# Substitutions in a minibinder for phosphoribosyl-AMP cyclohydrolase

The target is phosphoribosyl-AMP cyclohydrolase from Gammaproteobacteria.

Target sequence: MAINETDVKLFVDSWKQGVLDIKNVYDNKGDYQEQASKFLKTHYLFETESVLFKPTLTREEIFRNSFDRALSYFIGGDIDEDKGFAIQEWKSIDTDQINILIEDELIIAMGILSFKSDEVLKVAFTFMLKESNSNLKIKVHHSSLIK

Starting binder: MSPLDELMEMVEEISIEADDKLEEIIKELAENGASDETVAEVAELQADLRLSFYEILFRLRRMRNEQ

A model of the two together, with the target as the first chain:
Amino acid sequence: MAINETDVKLFVDSWKQGVLDIKNVYDNKGDYQEQASKFLKTHYLFETESVLFKPTLTREEIFRNSFDRALSYFIGGDIDEDKGFAIQEWKSIDTDQINILIEDELIIAMGILSFKSDEVLKVAFTFMLKESNSNLKIKVHHSSLIK
Amino acid sequence: MSPLDELMEMVEEISIEADDKLEEIIKELAENGASDETVAEVAELQADLRLSFYEILFRLRRMRNEQ
């Protein structure tokens, strides 16, 4: 059964809400570390396969190709540069543009997200996705700032 | 409309209603002086439900498309 564009858009929407849910749990003094772990397990293939991840804001340890290093990016941890991307003051995340390529097993979303607080952080992203038992999950994630 | 379409619509409606209700409950608990632990647990439940509903809706969509 073939993956289509609606499946990819649903994944992107789930990813955006997942980031905001980590923030919401953090603001309510909950276990945001466990929530971020659940977010990563739901959306990334770290548990079963190799993942390549270059987050938007990394500058010294550029790649976060393991579960723990990705977790550190999203909530802070042992890596000094990590301030916790998900626990910043984001109020909403908008998909400004999405381009989807589906060719056989190749499933790619490439687009623009706006992370909105008092200011807006615009990010160009690429997701290479694979179908898992319960959802689509990220195999490759690259992102960069847009001015 | 097929039974899988009906099931998917029902699950979507339930997820929206649950999310809205949980958001109201979190606000009411905080305003009425519930403990920080209680408010946090309900916020965690809301987040868990969102992840679960995403996985459920994805799977239902795939089953519907297989027909």

Every structure here, and every verdict on whether binding rises, falls or holds, is computed rather than measured.

## 1. Ala40→Leu and Asp48→Leu

The starting binder is our first template, the design each mutant is built from and compared with. In its second helix, Ala40 grazes the target's Asn28, Lys29 and Gly30, while Asp48 forms a salt bridge with target Lys38.

Under these substitutions, the interface is predicted to become much weaker. The mutant cannot be placed reliably on the target, so there are no new contacts to inspect. Leucine cannot pair with a lysine's charge, and it may be too bulky at position 40, but either change could be responsible. Both are dropped.

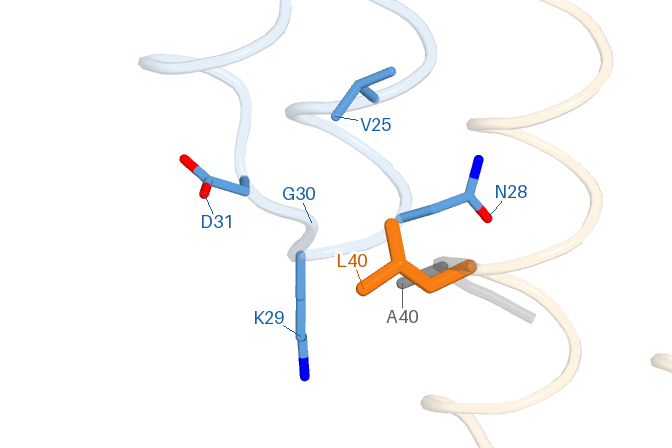
Ala40→Leu beside target Asn28, Lys29 and Gly30, with the old side chain in gray, the new one in orange and the target's residues in blue. Dashes in these pictures mark polar contacts in a single prediction; some don't hold up in repeat predictions, and the text doesn't count them.

## 2. Arg50→Asn and Arg62→Leu

The binder's Arg50 lies against target Gln17 and forms a salt bridge with Asp21. Its Arg62 touches the target's Met1 and Ile3, hydrogen-bonds to the Ala2 backbone, and pairs with Asp7 and Glu131.

The predicted effect is to strengthen binding greatly, and this mutant becomes the template. Asn50 keeps the Gln17 contact and hydrogen-bonds to Asp21, while Leu62 rests on target Ser134. Elsewhere, the binder's Tyr54 gains a hydrogen bond to the backbone of target Leu136, and its Phe58 reaches target Leu10. Closer seating of these rings may outweigh the lost salt bridges, though neither substitution can be credited alone.

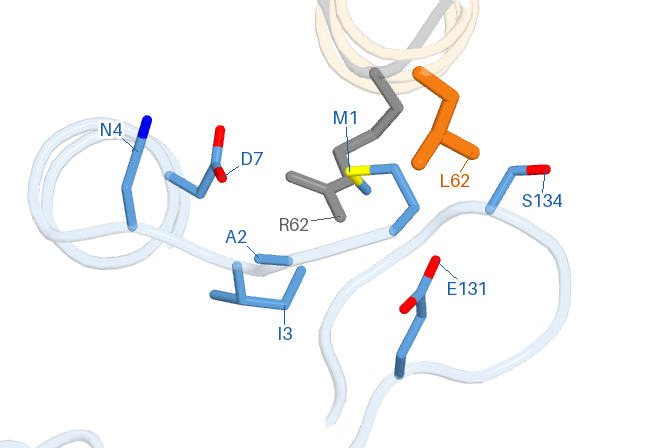
Arg62→Leu with target Met1, Ala2, Ile3, Asp7, Glu131 and Ser134.

## 3. Glu44→Asn and Leu51→Met

The binder's Glu44 leans on target Val25 and hydrogen-bonds to the Asp31 backbone. Its Leu51 sits against the target's Lys38 and Thr42.

The binder bearing these changes is predicted to underperform the template, which stays. The shorter Asn44 loses the backbone bond, and Met51 holds only Lys38. The binder's Tyr54 also shifts toward target Asp13 and Gln17, giving up Phe11, Thr42 and its bond to Leu136. The original pair may help keep that ring in position.

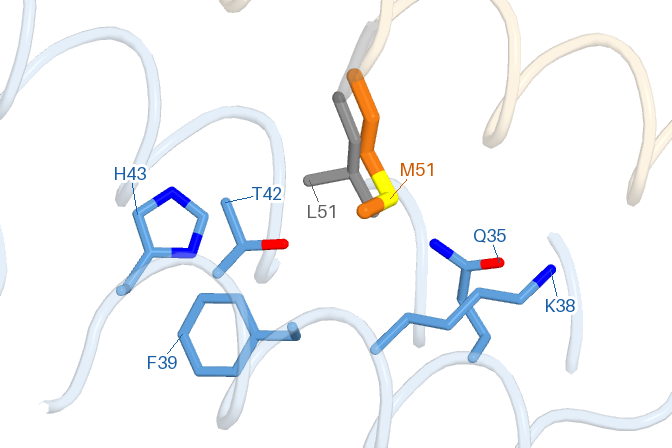
Leu51→Met with target Gln35, Lys38, Phe39 and Thr42.

## 4. Ala43→Phe

The binder's Ala43 tucks its methyl group against the target's Val25 and Asn28.

Due to this substitution, the modelled interaction is badly undermined, and the alanine stays. Phe43 touches target Asn24 and Asn28 but not Val25. Nearby, the binder's Asp36 and Val39 lose their packing against target Lys29 and Asn28, respectively. The ring probably props this end of the helix away from a surface that suits a small side chain.

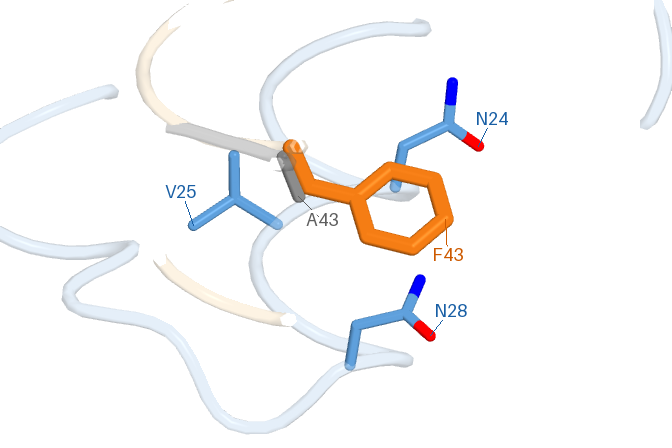
Ala43→Phe with target Asn24, Val25 and Asn28.

## 5. Glu44→Asp and Ala47→Leu

The binder's Glu44 reaches target Val25 and the Asp31 backbone. One turn along, Ala47 nestles against the target's Asp21 and Gln35.

Introduced together, these changes are a major setback for predicted binding, and neither is kept. No trustworthy bound arrangement emerges. Leucine may crowd the polar residues around position 47, and aspartate has less reach than glutamate, but their effects cannot be separated here.

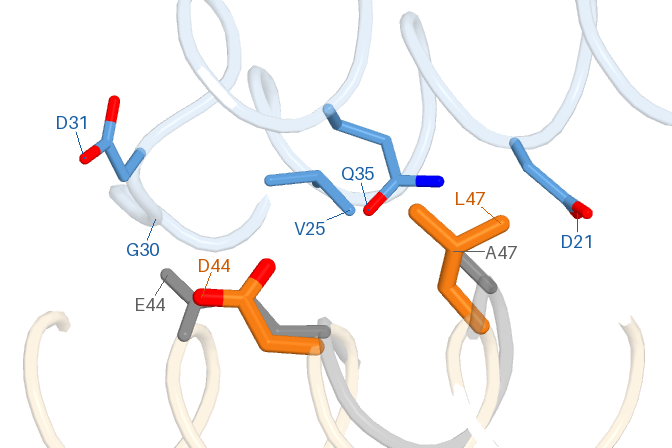
Ala47→Leu and Glu44→Asp, laid onto the template's pose, with target Asp21, Val25, Asp31 and Gln35.

## 6. Asp48→Asn and Leu51→Ile

The binder's Asp48 pairs with the charge of target Lys38, and its Leu51 contacts both that lysine and Thr42.

The computed binding verdict is steady, so the template is unchanged. Asn48 hydrogen-bonds to Lys38, while Ile51 only skims the target's Gln35, Lys38 and Thr42. The binder's Tyr54 loses its bond to target Leu136, and its Asn50 settles closer to target Asp21. A neutral polar partner seems enough for Lys38, at least in this combination.

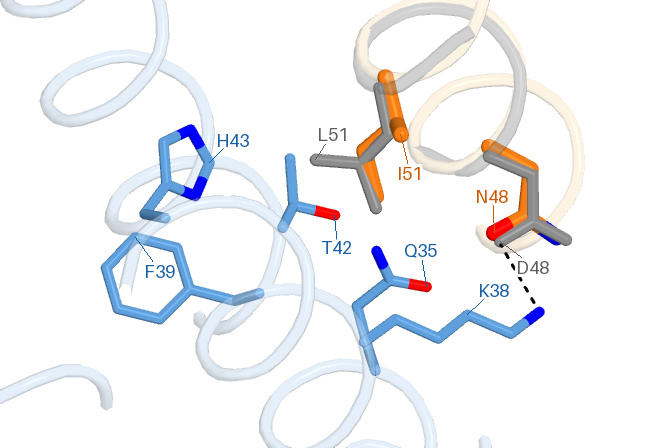
Leu51→Ile and Asp48→Asn with target Gln35, Lys38 and Thr42.

## 7. Asn65→Arg

Near the binder's C-terminus, Asn65 touches only the target's Met1.

With arginine here, the interface is expected to become stronger, and the mutant is the new template. Arg65 keeps Met1, hydrogen-bonds to the backbone of target Ala2 and forms a salt bridge with Asp7. The binder's Arg61 also regains a hydrogen bond to target Asn4 that it lost in mutant 2. Length and positive charge likely let Arg65 take over partners that Arg62 once held.

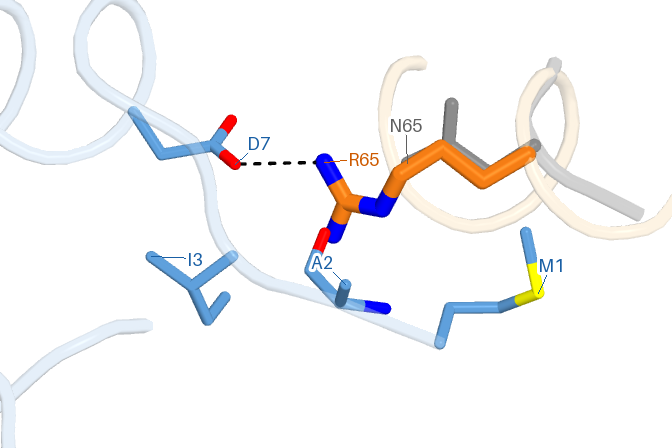
Asn65→Arg with target Met1, Ala2, Ile3 and Asp7.

## 8. Glu55→Ala and Leu57→Phe

The binder's Glu55 only brushes the target's Thr42, Ser134 and Asn135. Its Leu57 makes a hydrophobic contact with target Leu10.

What this pair does to predicted binding is weaken it, so it is set aside. Ala55 has faint contact with Asn135, and Phe57 still meets Leu10. The larger ring finds no additional partner, but the contacts do not really explain the decline.

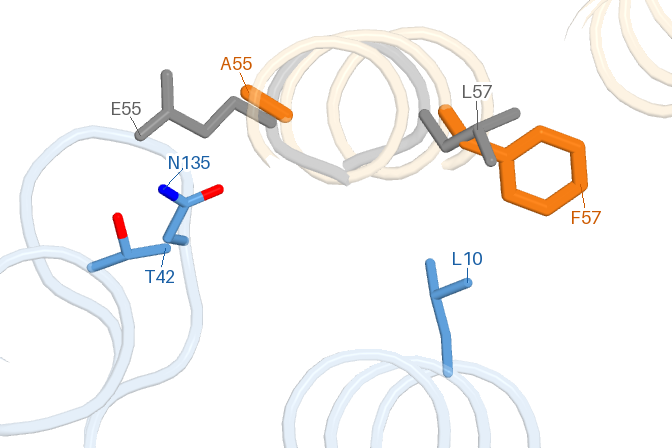
Leu57→Phe and Glu55→Ala with target Leu10, Thr42 and Asn135.

## 9. Phe58→Glu and Glu66→Asp

The binder's Phe58 spreads across the target's Asp7, Leu10, Asn135 and Leu136. Its Glu66 touches target Met1.

This mutant is predicted to fall short of the template and is not kept. Glu58 retains only Asn135, and Asp66 has no lasting contact. The binder's Arg61 swings from target Asn4, Thr6 and Asp7 toward Ile3 and Glu131. A likely cause is that a carboxylate covers leucines poorly and is unwelcome near Asp7, although the change at 66 may contribute.

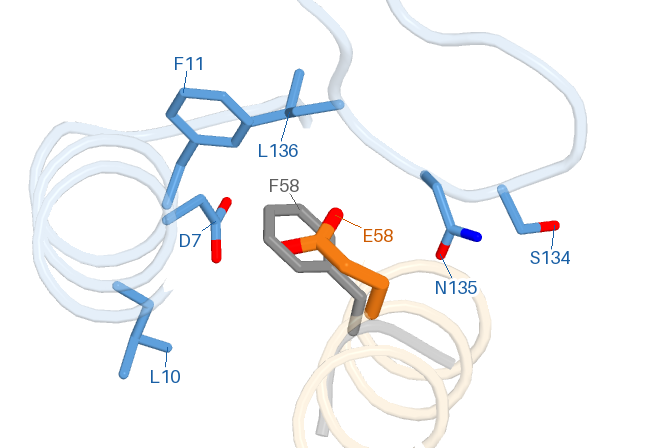
Phe58→Glu with target Asp7, Leu10, Asn135 and Leu136.

## 10. Glu44→Asp and Asn50→Lys

The binder's Glu44 spans target Val25 and the Asp31 backbone, while its Asn50 touches target Gln17 and hydrogen-bonds to Asp21.

These substitutions severely undermine the computed interaction, and the template stands. Asp44 keeps the backbone bond but trades Val25 for target Gly30, and the binder's Ala43 loses Val25 too. Lys50 forms a salt bridge with Asp21, yet the pair still fares poorly. Losing Val25 may be costly, or position 50 may disfavor long cationic side chains, as mutant 2 also suggests.

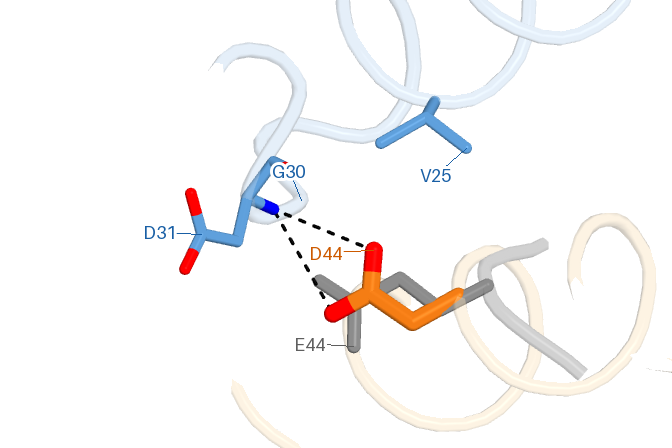
Glu44→Asp with target Val25, Gly30 and Asp31.

## 11. Arg65→Glu

The binder's Arg65 contacts target Met1, bonds to the Ala2 backbone and pairs with Asp7.

Reversing its charge is a setback for predicted binding, so arginine remains. Glu65 touches only Met1, much as asparagine did. Both lack arginine's reach and positive charge, which supports the idea that the links to Ala2 and Asp7 matter.

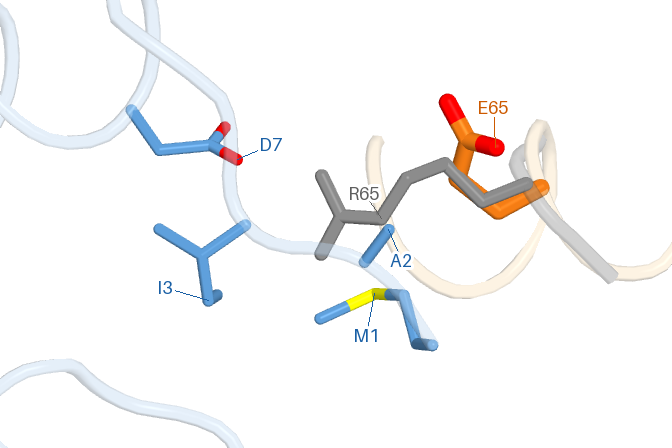
Arg65→Glu with target Met1, Ala2, Ile3 and Asp7.

## 12. Glu55→Lys

The binder's Glu55 sits at the fringe of the target's Thr42, Ser134 and Asn135.

The verdict on modelled binding is no real change, and the template keeps its glutamate. Lys55 rests against Thr42 but forms no salt bridge. With only uncharged partners in contact, the sign of the charge here seems to matter little.

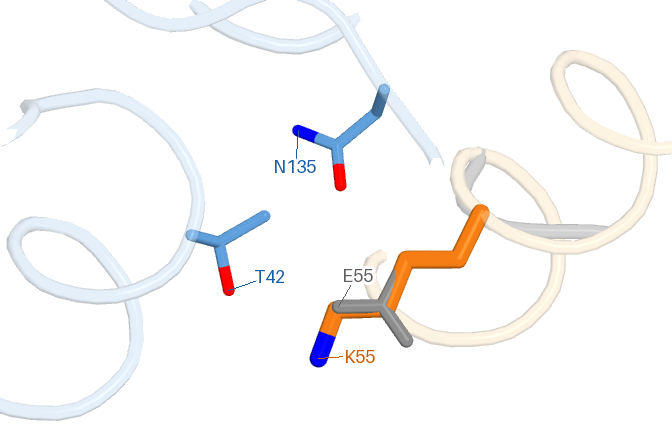
Glu55→Lys with target Thr42 and Asn135.

## 13. Ala30→Lys and Leu62→Arg

Ala30, in the binder's first helix, has no consistent contact with the target. Leu62 now only grazes the target's Met1, Glu131 and Asn133.

Under these substitutions, the interface is predicted to become stronger, and the mutant takes over as template. Lys30 reaches across to hydrogen-bond with target Asn28. The restored Arg62 forms a salt bridge with Glu131 and bonds to the Asn133 backbone, leaving target Ala2 and Asp7 to Arg65. Either new link could account for the gain. The result also hints that mutant 2 owed more to Asn50 than to Leu62, though the surroundings have since changed.

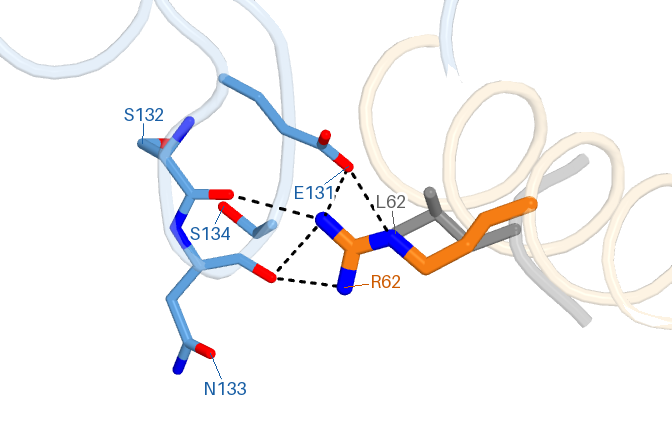
Leu62→Arg with target Glu131, Ser132, Asn133 and Ser134.

## 14. Glu55→Lys

This substitution returns on the updated template, where the binder's Glu55 still lightly touches target Thr42, Ser134 and Asn135.

It is expected to leave binding as it is, and it is not adopted. Lys55 again lies against Thr42, reinforcing the impression that this edge position accepts either charge.

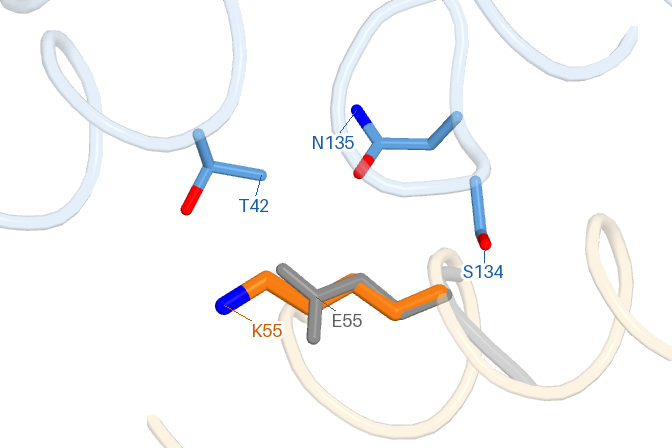
Glu55→Lys with target Thr42, Ser134 and Asn135.

## 15. Val39→Thr

Early in the binder's second helix, Val39 sits against target Asn28.

The binder bearing threonine is predicted to perform like the template, which keeps valine. Thr39 has a similar shape, with a hydroxyl replacing a methyl, and touches Asn28 more lightly. This contact probably contributes little.

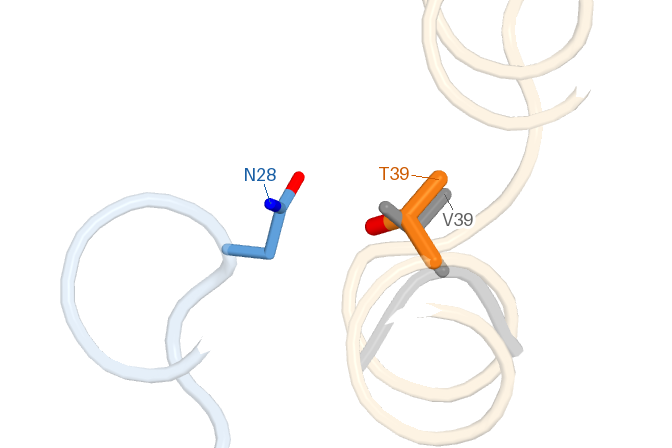
Val39→Thr with target Asn28.

## 16. Ile16→Lys

Ile16 lies in the binder's first helix and makes no sustained contact with the target.

The modelled interaction is undisturbed, and the template is retained. Lys16 finds no target partner either, which is likely why such a different side chain has so little effect.

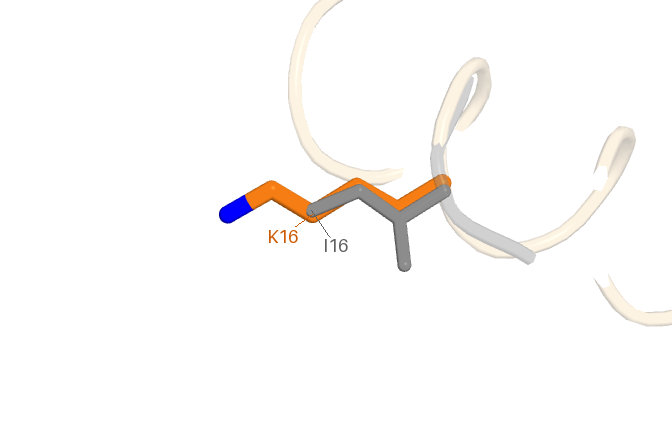
Ile16→Lys, with no target residue close enough to be drawn.

## The resulting design

The best design overall is mutant 13, with a confidently modelled interface and far better predicted binding than the start. It carries Ala30→Lys, Arg50→Asn and Asn65→Arg, with position 62 back to its original arginine.

Final binder: MSPLDELMEMVEEISIEADDKLEEIIKELKENGASDETVAEVAELQADLNLSFYEILFRLRRMRREQ

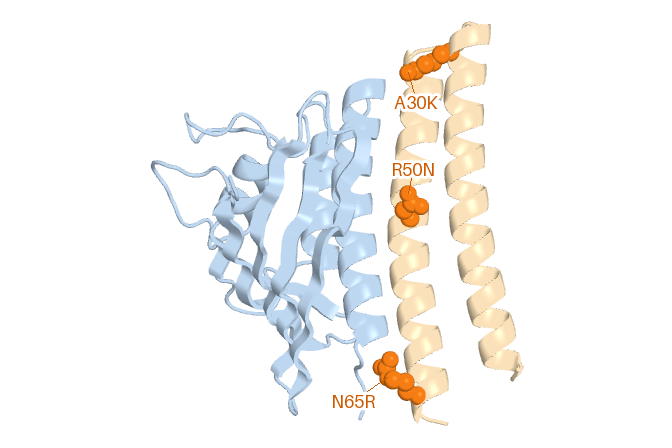
The final complex, with the target in pale blue, the binder in pale orange and side chains that differ from the start as orange spheres.

## What this target wants

The predictions favor a binder that works mainly through its second helix, with aromatic side chains at the center. The binder's Tyr54 covers target Leu10, Phe11, Ser14 and Thr42, and hydrogen-bonds to Asn135 and the Leu136 backbone. Its Phe58 lies across target Ile3, Asp7 and the loop leading into Leu136. Leucines at binder positions 51 and 57 flank these rings.

Toward the binder's C-terminus, the models favor long, positive side chains: Arg61 and Arg65 for target Asp7, and Arg62 for target Glu131. Arg65 has the clearest support, because it was tested alone.

The earlier part of the helix seems to need a close fit. That means alanine at 43 and probably at 40 and 47, glutamate at 44 to reach target Val25, a polar partner at 48 for target Lys38, and asparagine at 50 for target Asp21. From the first helix, Lys30 can add a bond to target Asn28. Binder positions 16, 39 and 55 tolerate the single substitutions tried.

The predictions argue against bulk at 43 and acid at 65. On the less certain evidence of paired substitutions, they also discourage leucine at 40, 47 or 48, a shorter side chain at 44, lysine at 50, and replacing the ring at 58 with an acid.